Reshaping a nanobody against a cyclophilin-like domain

The target is a cyclophilin TM1367-like domain-containing protein from a Thermoproteota archaeon, and the sequence used may be just one domain of it. The binder is a 120-residue nanobody. All structures and binding effects described here are inferred by computation, not observed.

Target sequence: MLEGVGEYTIKMRTKSGTIKILLTRHLSPITVERLHKSVPLSGLTIKTKDLLYISVNLEGRLERPLRRLKKGQLAFSPANKSIIIALEDLDIDFPVTPLGEVIEGMEVLTSLGTGEKVVLFN

Starting nanobody: EVQLVESGGGLVQPGGSLRLSCTTSTSILPSFNMGWYRQAPGKQRELVASITTDGRADYADSMKGRFTISRDNARNTVFLEMNNLTTEDTAVYYCNAKLPGSRTSSVDYWGQGTQVTVSS

This is the structural model for those sequences.
């Protein structure tokens, strides 16, 4: 009963600090649960102007897909095998599975580049 | 930071086969659509084959049935198998990694190329 009604807080460790992320099960129940069960999960960053991609070994499909993200929103891209974090409000030209949002540490993301190792954990 | 290095080119007789490899310096392949392009002397660079992150391949019409693109994400490598080569396949072959982004954030990486020469 309590499992699956809630939100999960996870963290992402980076070279510049730790970020807190709120996962919201109701956005994409299957994918959110899979991510939550997969931590600790390592990834590599790919930084663009508007999006941070975290290349991860996470299985997932499109679930309740979006093509518009708000700054700080977290989503999964099956096509890129990546968790993505929007750095600005934007429309994107591929569908993504919404997962949640960054709740602390957005400023840490500004210092990250491409090819940096990060770890998602509880 | 991201580097693509092609190998496997060389001289081959008509009707022959070659396998090209493209190795990346980081574990980027899982997140990128990959492609092979070629450029013959005096011609524009043209798409040969592409492969999505989930393994769906697409080919230029003239390459269908002769060329096969594949990816091995565990080894950070993309391959192009080329069969039944003709002199018209002589070109420099380039590996490409493409990361689609927002409407303003298309990201492409290119290798330096490997020469394929088909000659009697």
């Amino acid at each position: 009963m309590l499992e699956g009604v809630g939100e999960y807080t996870i963290k992402m460790r980076t070279k510049s600090g730790t970020i807190k992320i709120l996962l919201t099960r109701h956005l994409s129940p299957i994918t959110v649960e899979r991510l939550h069960k997969s931590v600790p999960l390592s990834g590599l960053t790919i930084k663009t102007k508007d999006l941070l991609y975290i290349s991860v070994n996470l299985e997932g499909r499109l679930e309740r897909p979006l093509r518009r993200l708000k700054k700080g929103q977290l989503a999964f891209s099956p096509a890129n095998k990546s968790i993505i974090i929007a750095l600005e409000d934007l429309d994107i030209d591929f569908p993504v599975t919404p997962l949640g949002e960054v709740i602390e540490g957005m400023e840490v993301l500004t210092s990250l580049g491409t090819g940096e190792k990060v770890v998602l954990f509880n | 930071e991201v580097q693509l290095v092609e190998s496997g080119g060389g001289l081959v007789q008509p009707g022959g086969s070659l396998r090209l490899s493209c190795t990346t310096s980081t574990s980027i392949l899982p997140s990128f659509n990959m492609g092979w392009y070629r450029q013959a002397p005096g011609k524009q660079r043209e798409l040969v084959a592409s492969i999505t992150t989930d393994g769906r391949a697409d080919y230029a019409d003239s390459m269908k049935g002769r060329f096969t693109i594949s990816r091995d994400n565990a080894r950070n490598t993309v391959f192009l198998e080329m069969n039944n080569l003709t002199t018209e396949d002589t070109a420099v072959y380039y590996c490409n990694a493409k990361l689609p982004g927002s409407r303003t954030s298309s990201v492409d990486y290119w290798g330096q190329g490997t020469q394929v020469t088909v000659s009697s």

The site on the target includes the strand residues Leu44, Ile46, Tyr53, Ser55, Lys81 and Ser82, the helical residues Ala79 and Asn80, and loop residues such as Thr48 and Val56. The nanobody reaches it with its binding loops, CDR1, CDR2 and CDR3. Numbering is sequential along each chain and follows no antibody scheme. Each candidate is made from the best design so far and compared with it.

The nanobody's Ser27, in CDR1, only grazes the target's Leu44. What does S27N do?

Prediction: The mutation is advantageous and is carried forward. Asn27 makes equally faint contact, while the nanobody's Leu99 now rests against the target's Asn80. The longer polar side chain may help indirectly, by adjusting how the loop sits.

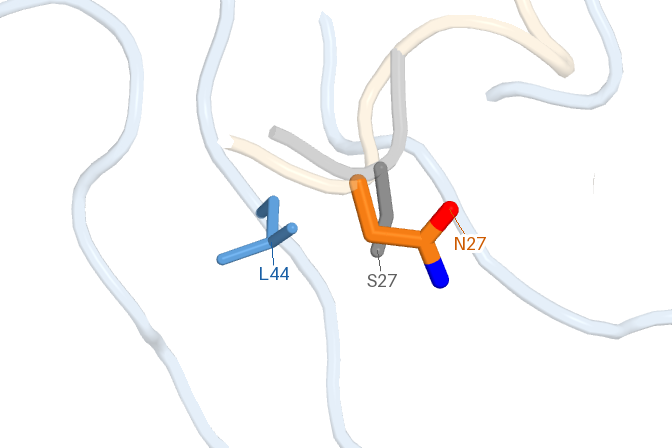
S27N beside the target's Leu44, with the old side chain in gray, the new one in orange and target residues in blue. The close-ups each come from a single predicted structure, whose polar contacts are dashed; the description keeps to bonds found in a majority of the models.

Next along CDR1, Ile28 lies against the target's Leu44 and Ile46. How does I28H fare?

Prediction: It is damaging, and the model finds no reliable placement for the nanobody. Histidine's polar ring is probably a poor partner for these hydrocarbon side chains.

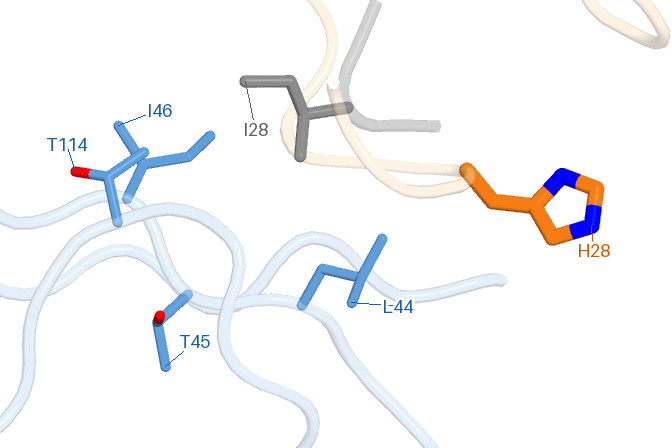
I28H laid onto the earlier design's pose, with the target's Leu44, Thr45, Ile46 and Thr114.

Pro30 in CDR1 brushes the target's Ser55, Asn80 and Lys81. What follows from P30R?

Prediction: This is a large gain, and Arg30 is kept. It lies against the target's Val56 and hydrogen-bonds to that residue's backbone. The backbone of the nanobody's Pro100 switches its hydrogen bond from the target's Tyr53 to Asn80, while the nanobody's Leu99 and the backbone of its Ser31 let go of Asn80. Arginine's reach and hydrogen-bond donors probably provide an anchor that proline cannot.

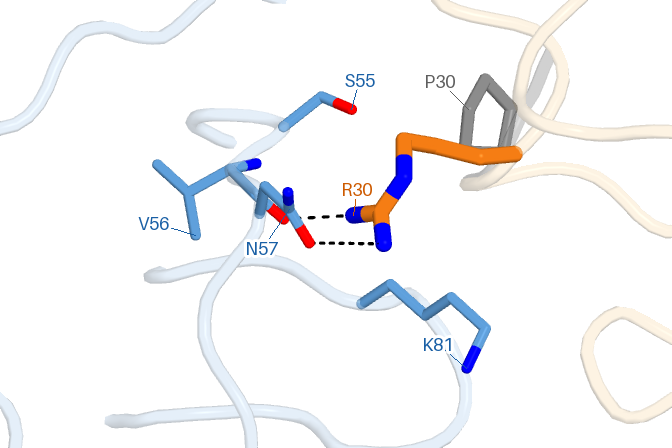
P30R with the target's Ser55, Val56, Asn57 and Lys81.

The nanobody's Ile28 covers the target's Leu44 and Ile46, and its Thr53, in CDR2, sits against the target's Ala79 and hydrogen-bonds to its backbone. What happens with I28V+T53Y?

Prediction: The pair is severely damaging and yields no dependable complex. Valine may cover too little of the hydrophobic patch, or tyrosine may be too bulky beside Ala79. The two effects cannot be separated here.

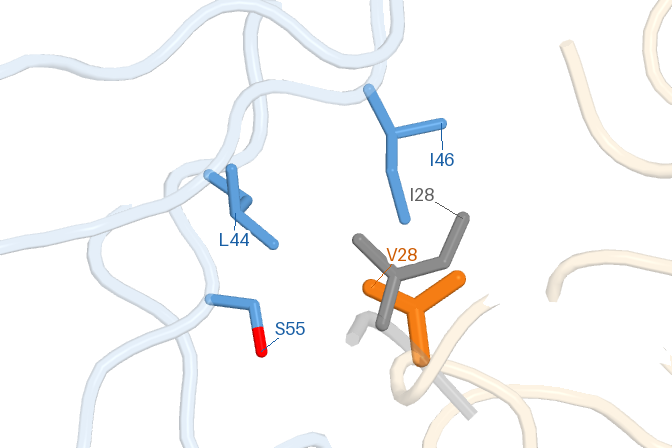
I28V with the target's Leu44, Ile46 and Ser55.

Suppose I28F alone replaces the isoleucine that touches the target's Leu44 and Ile46. How does the design respond?

Prediction: The result is a loss, so Ile28 stays. Phe28 keeps those contacts and reaches the target's Thr114 and Gly115, and the nanobody's Ser31 adds a hydrogen bond to the backbone of the target's Lys81. The contacts do not explain the decline.

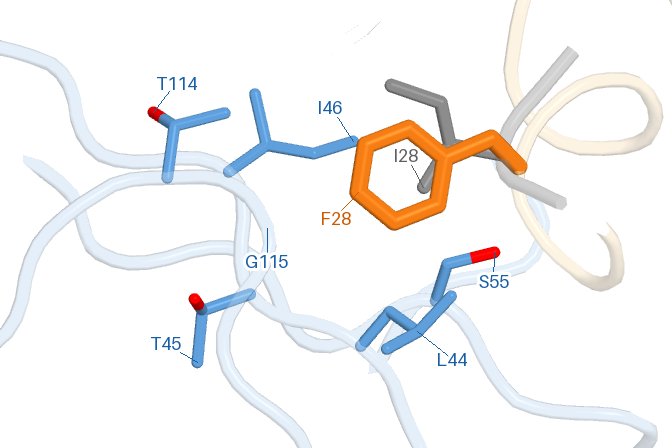
I28F with the target's Leu44, Ile46, Thr114 and Gly115.

Phe32 in CDR1 also leans on the target's Ile46. What is the effect of F32W?

Prediction: A large loss follows, with no trustworthy binding position. Tryptophan is also aromatic, but its wider double ring may not fit where phenylalanine does.

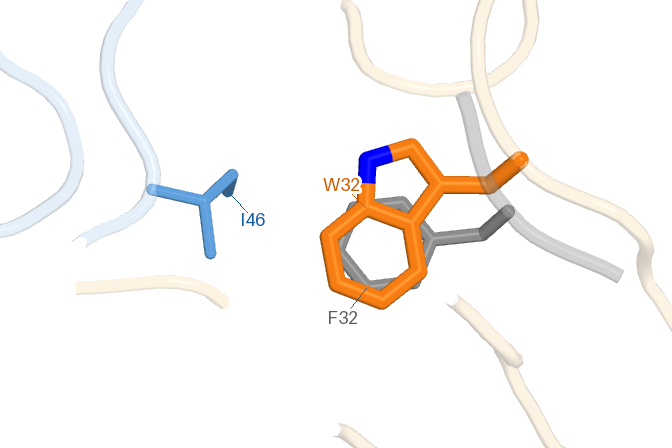
F32W with the target's Ile46.

The nanobody's Thr53 both nestles against the target's Ala79 and hydrogen-bonds to its backbone. How does T53D compare?

Prediction: It is strongly damaging, and the complex cannot be modelled with confidence. Aspartate lacks threonine's methyl group and hydroxyl donor, and brings a charge close to the target's backbone. Together with the tyrosine candidate, this suggests a need for something small and uncharged.

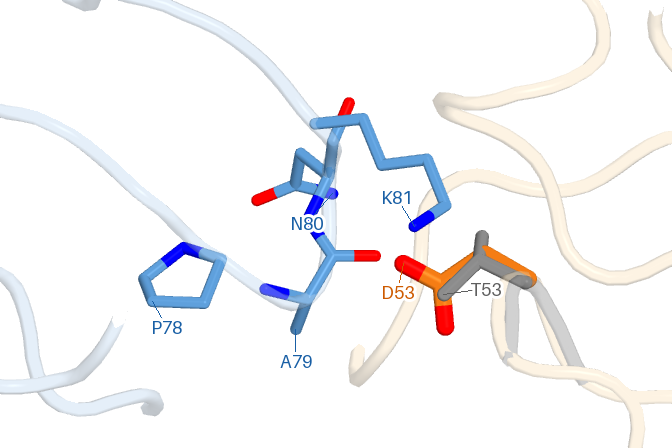
T53D laid onto the earlier design's pose, with the target's Pro78, Ala79, Asn80 and Lys81.

I28M puts an unbranched hydrophobic side chain where the nanobody's Ile28 meets the target's Leu44 and Ile46. What is the outcome?

Prediction: The mutation is damaging. Met28 touches the same residues, so the contacts offer no explanation. Its flexible chain may cost more to hold in place.

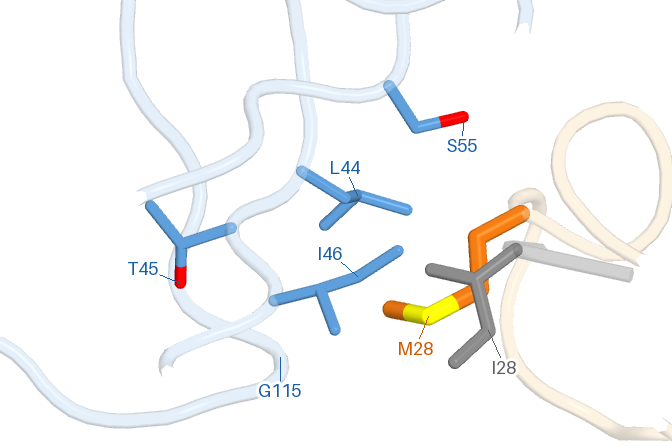
I28M with the target's Leu44, Ile46, Ser55 and Gly115.

Ser31 in CDR1 hydrogen-bonds to the target's Ser55 and Ser82 and to the backbone of Asn80. What does S31A do?

Prediction: This is a loss. Ala31 has no hydroxyl and only skims the target's Ile46 and Ser55. The nanobody's Arg30 and Thr53 also lose their hydrogen bonds to the target's backbone, and its Pro100 no longer presses against Asn80. The serine probably helps position the surrounding interface.

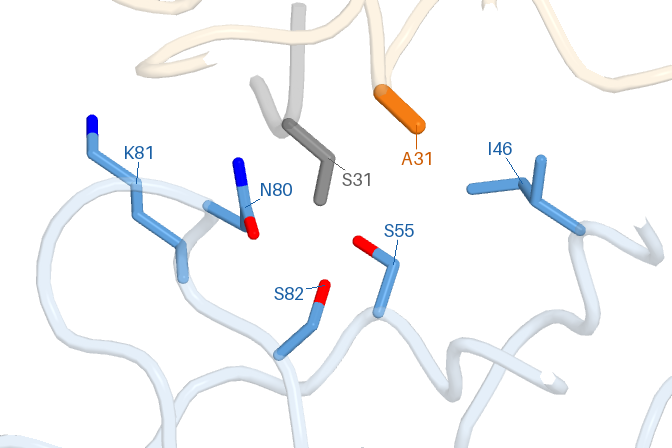
S31A with the target's Ser55, Asn80 and Ser82.

Thr104 in CDR3 has no lasting contact with the target. What comes of T104Y?

Prediction: It is tolerated, with essentially no change, and is not adopted. Tyr104 also fails to engage the target, which likely explains the indifference. Elsewhere, the backbone of the nanobody's Ser102 gains a hydrogen bond to the target's Asp93, while its Ile28 slips off the target's Ile46.

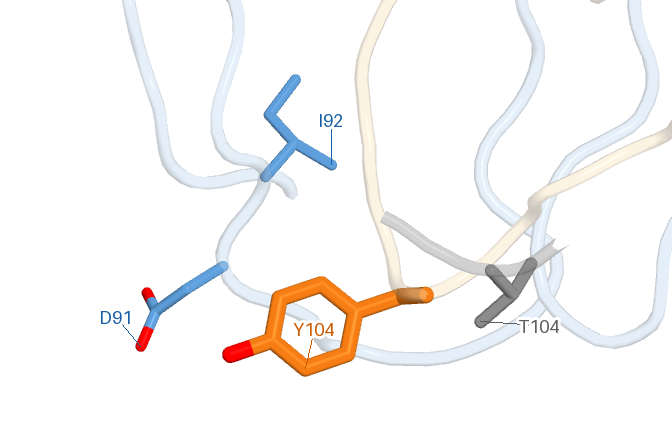
T104Y with the target's Asp91 and Ile92, the old binder laid onto the new pose.

The nanobody's Arg30 holds the target's Val56, and its Ser31 bonds to the target's Ser55, Asn80 and Ser82. How does R30I+S31N fare?

Prediction: The loss is large, and no convincing complex emerges. Isoleucine cannot make arginine's side-chain hydrogen bonds, and asparagine needs more room than serine. Either or both could be responsible.

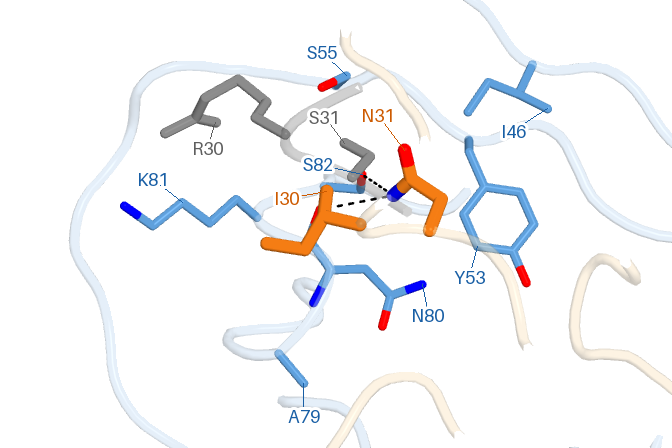
R30I+S31N with the target's Ile46, Ser55, Asn80, Lys81 and Ser82.

Now consider I28F+R30I, which alters the nanobody's contact with the target's Leu44 and Ile46 as well as its hold on Val56. What results?

Prediction: The combination is very damaging. Phe28 stays on Leu44 and Ile46, and Ile30 touches the target's Val56, Asn57 and Lys81 without hydrogen-bonding to them. Since I28F alone cost less, giving up arginine's bond probably deepens the loss.

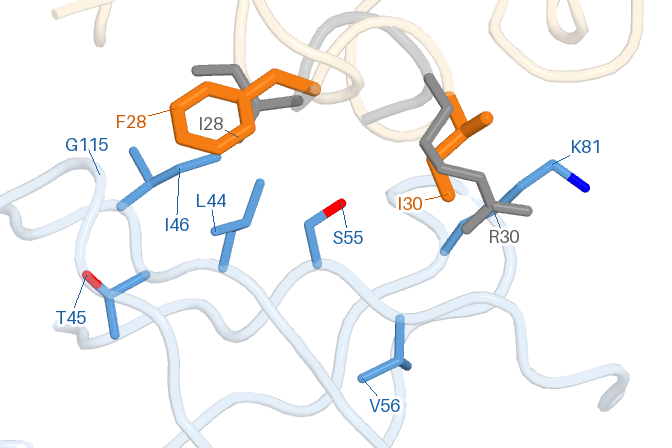
I28F+R30I with the target's Leu44, Ile46, Val56 and Lys81.

Leu99 in CDR3 rests on the target's Ile46 and Tyr53. What does L99Y bring?

Prediction: It brings a large loss, leaving the nanobody's placement uncertain. A long, rigid ring with a polar tip may not suit a hydrophobic spot that accommodates leucine.

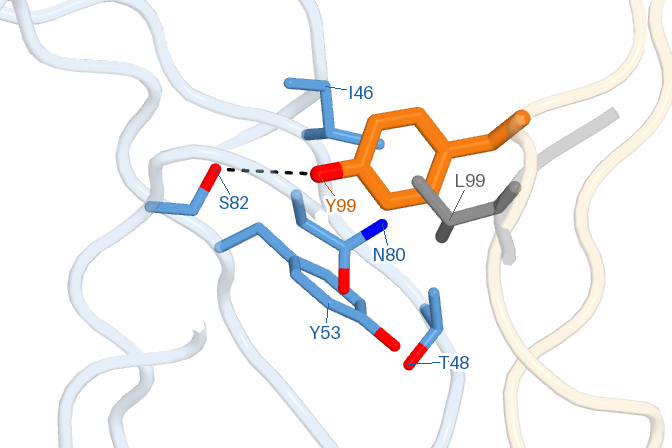
L99Y with the target's Ile46, Thr48, Tyr53 and Asn80.

The nanobody's Ile28 contacts the target's Leu44 and Ile46, whereas its Met34, also in CDR1, makes no persistent target contact. How does I28F+M34V perform?

Prediction: The pair is advantageous, and both mutations are carried forward. Phe28 spans the target's Leu44, Ile46 and Thr114, and the nanobody's Thr26 settles onto Leu44, although its Pro100 no longer lies snugly against the target's Asn80. Val34 stays out of contact. Because I28F alone was a predicted loss, M34V evidently matters, perhaps by repacking the nanobody beneath CDR1. It was not tried alone, so it may act independently or by making room for the ring.

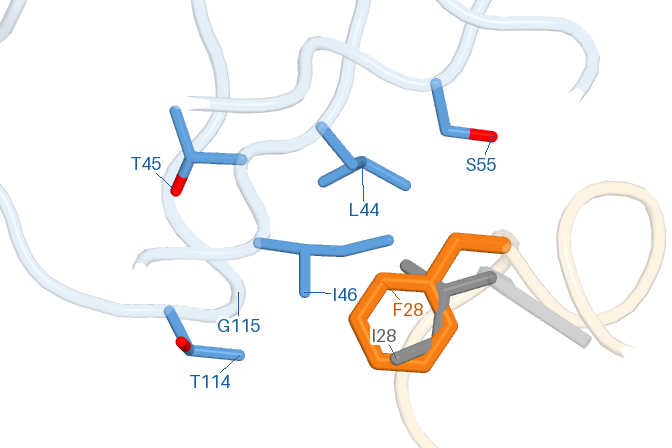
I28F with the target's Leu44, Ile46, Thr114 and Gly115.

In this design, the nanobody's Phe28 covers the target's Leu44, Ile46 and Thr114, while its Arg30 hydrogen-bonds to the target's Ser55 and the backbone of Ser55 and Val56. What does F28I+R30I do?

Prediction: It is damaging. Ile28 keeps Leu44 and Ile46 but does not reach Thr114, and Ile30 merely rests on the target's Lys81. The missing hydrogen bonds are a plausible cause, though the smaller hydrophobic contact may contribute.

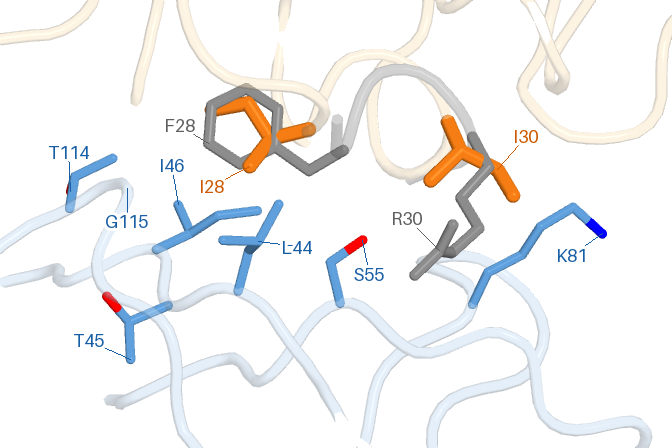
F28I+R30I with the target's Leu44, Ile46, Ser55, Lys81 and Thr114.

The nanobody's Asn27 is only in glancing contact with the target's Leu44. What is the effect of N27S?

Prediction: Restoring serine is a loss. Ser27 grazes Leu44 just as asparagine does, so the contacts do not account for it. The result agrees with the earlier preference for asparagine, which may reflect loop shape.

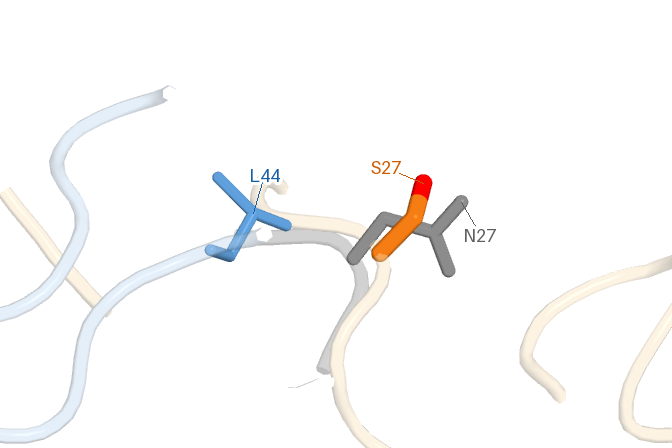
N27S with the target's Leu44.

N27S+S31N changes that same light contact with the target's Leu44, along with the nanobody serine that bonds to the target's Ser55, Asn80 and Ser82. How does it compare?

Prediction: The loss is large. Ser27 still grazes Leu44, while Asn31 bonds to serine's former partners and also touches the target's Ile46. CDR3 gains contacts with the target's Thr48, Asp50 and Tyr53, but the nanobody's Thr26, Arg30 and Thr53 lose their packing against Leu44, Val56 and Ala79, respectively. N27S alone cost less, so the bigger residue at position 31 probably adds harm by displacing its neighbors.

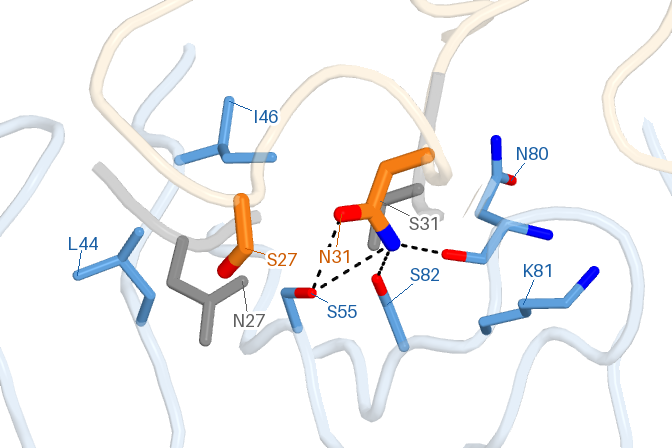
N27S+S31N with the target's Leu44, Ile46, Ser55, Asn80 and Ser82.

The best design overall carries S27N+I28F+P30R+M34V. It is a large predicted gain over the start, and its interface is modelled with moderate confidence.

Final nanobody: EVQLVESGGGLVQPGGSLRLSCTTSTNFLRSFNVGWYRQAPGKQRELVASITTDGRADYADSMKGRFTISRDNARNTVFLEMNNLTTEDTAVYYCNAKLPGSRTSSVDYWGQGTQVTVSS

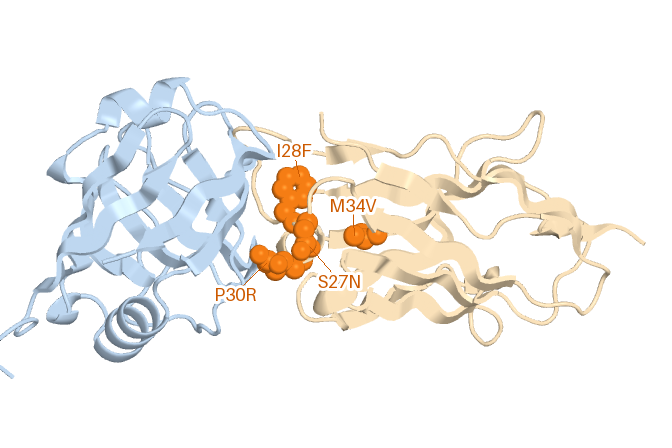
The whole final complex, with the target in pale blue, the nanobody in pale orange and side chains that differ from the start as orange spheres.

For this target, the predictions favor hydrophobic cover over Leu44, Ile46 and Tyr53, supplied by the nanobody's Phe28, Phe32 and Leu99. Phenylalanine at position 28 is favored only in the company of Val34. With Met34, isoleucine does better than phenylalanine, methionine or histidine.

Beside that patch, they favor well-placed hydrogen bonds: the nanobody's long Arg30 to the target's Ser55 and Val56, its small Ser31 to Ser55, Asn80 and Ser82, and its compact Thr53 to the backbone of Ala79. Asparagine is preferred to serine at nanobody position 27 despite its slight contact. In the final model, the nanobody's Asp54 also forms a salt bridge with the target's Lys81, and its Arg103 and Ser105 engage the target's Asp93 and Thr48, though none of these positions was varied.

The predictions argue against larger rings at nanobody positions 32 and 99, aspartate at 53 and alanine at 31. Every candidate with isoleucine at 30, asparagine at 31 or tyrosine at 53 is also a predicted loss, although these appear only alongside other mutations. Extra contacts alone are not enough, and the favored designs are those that keep both the hydrophobic fit and the neighboring hydrogen bonds.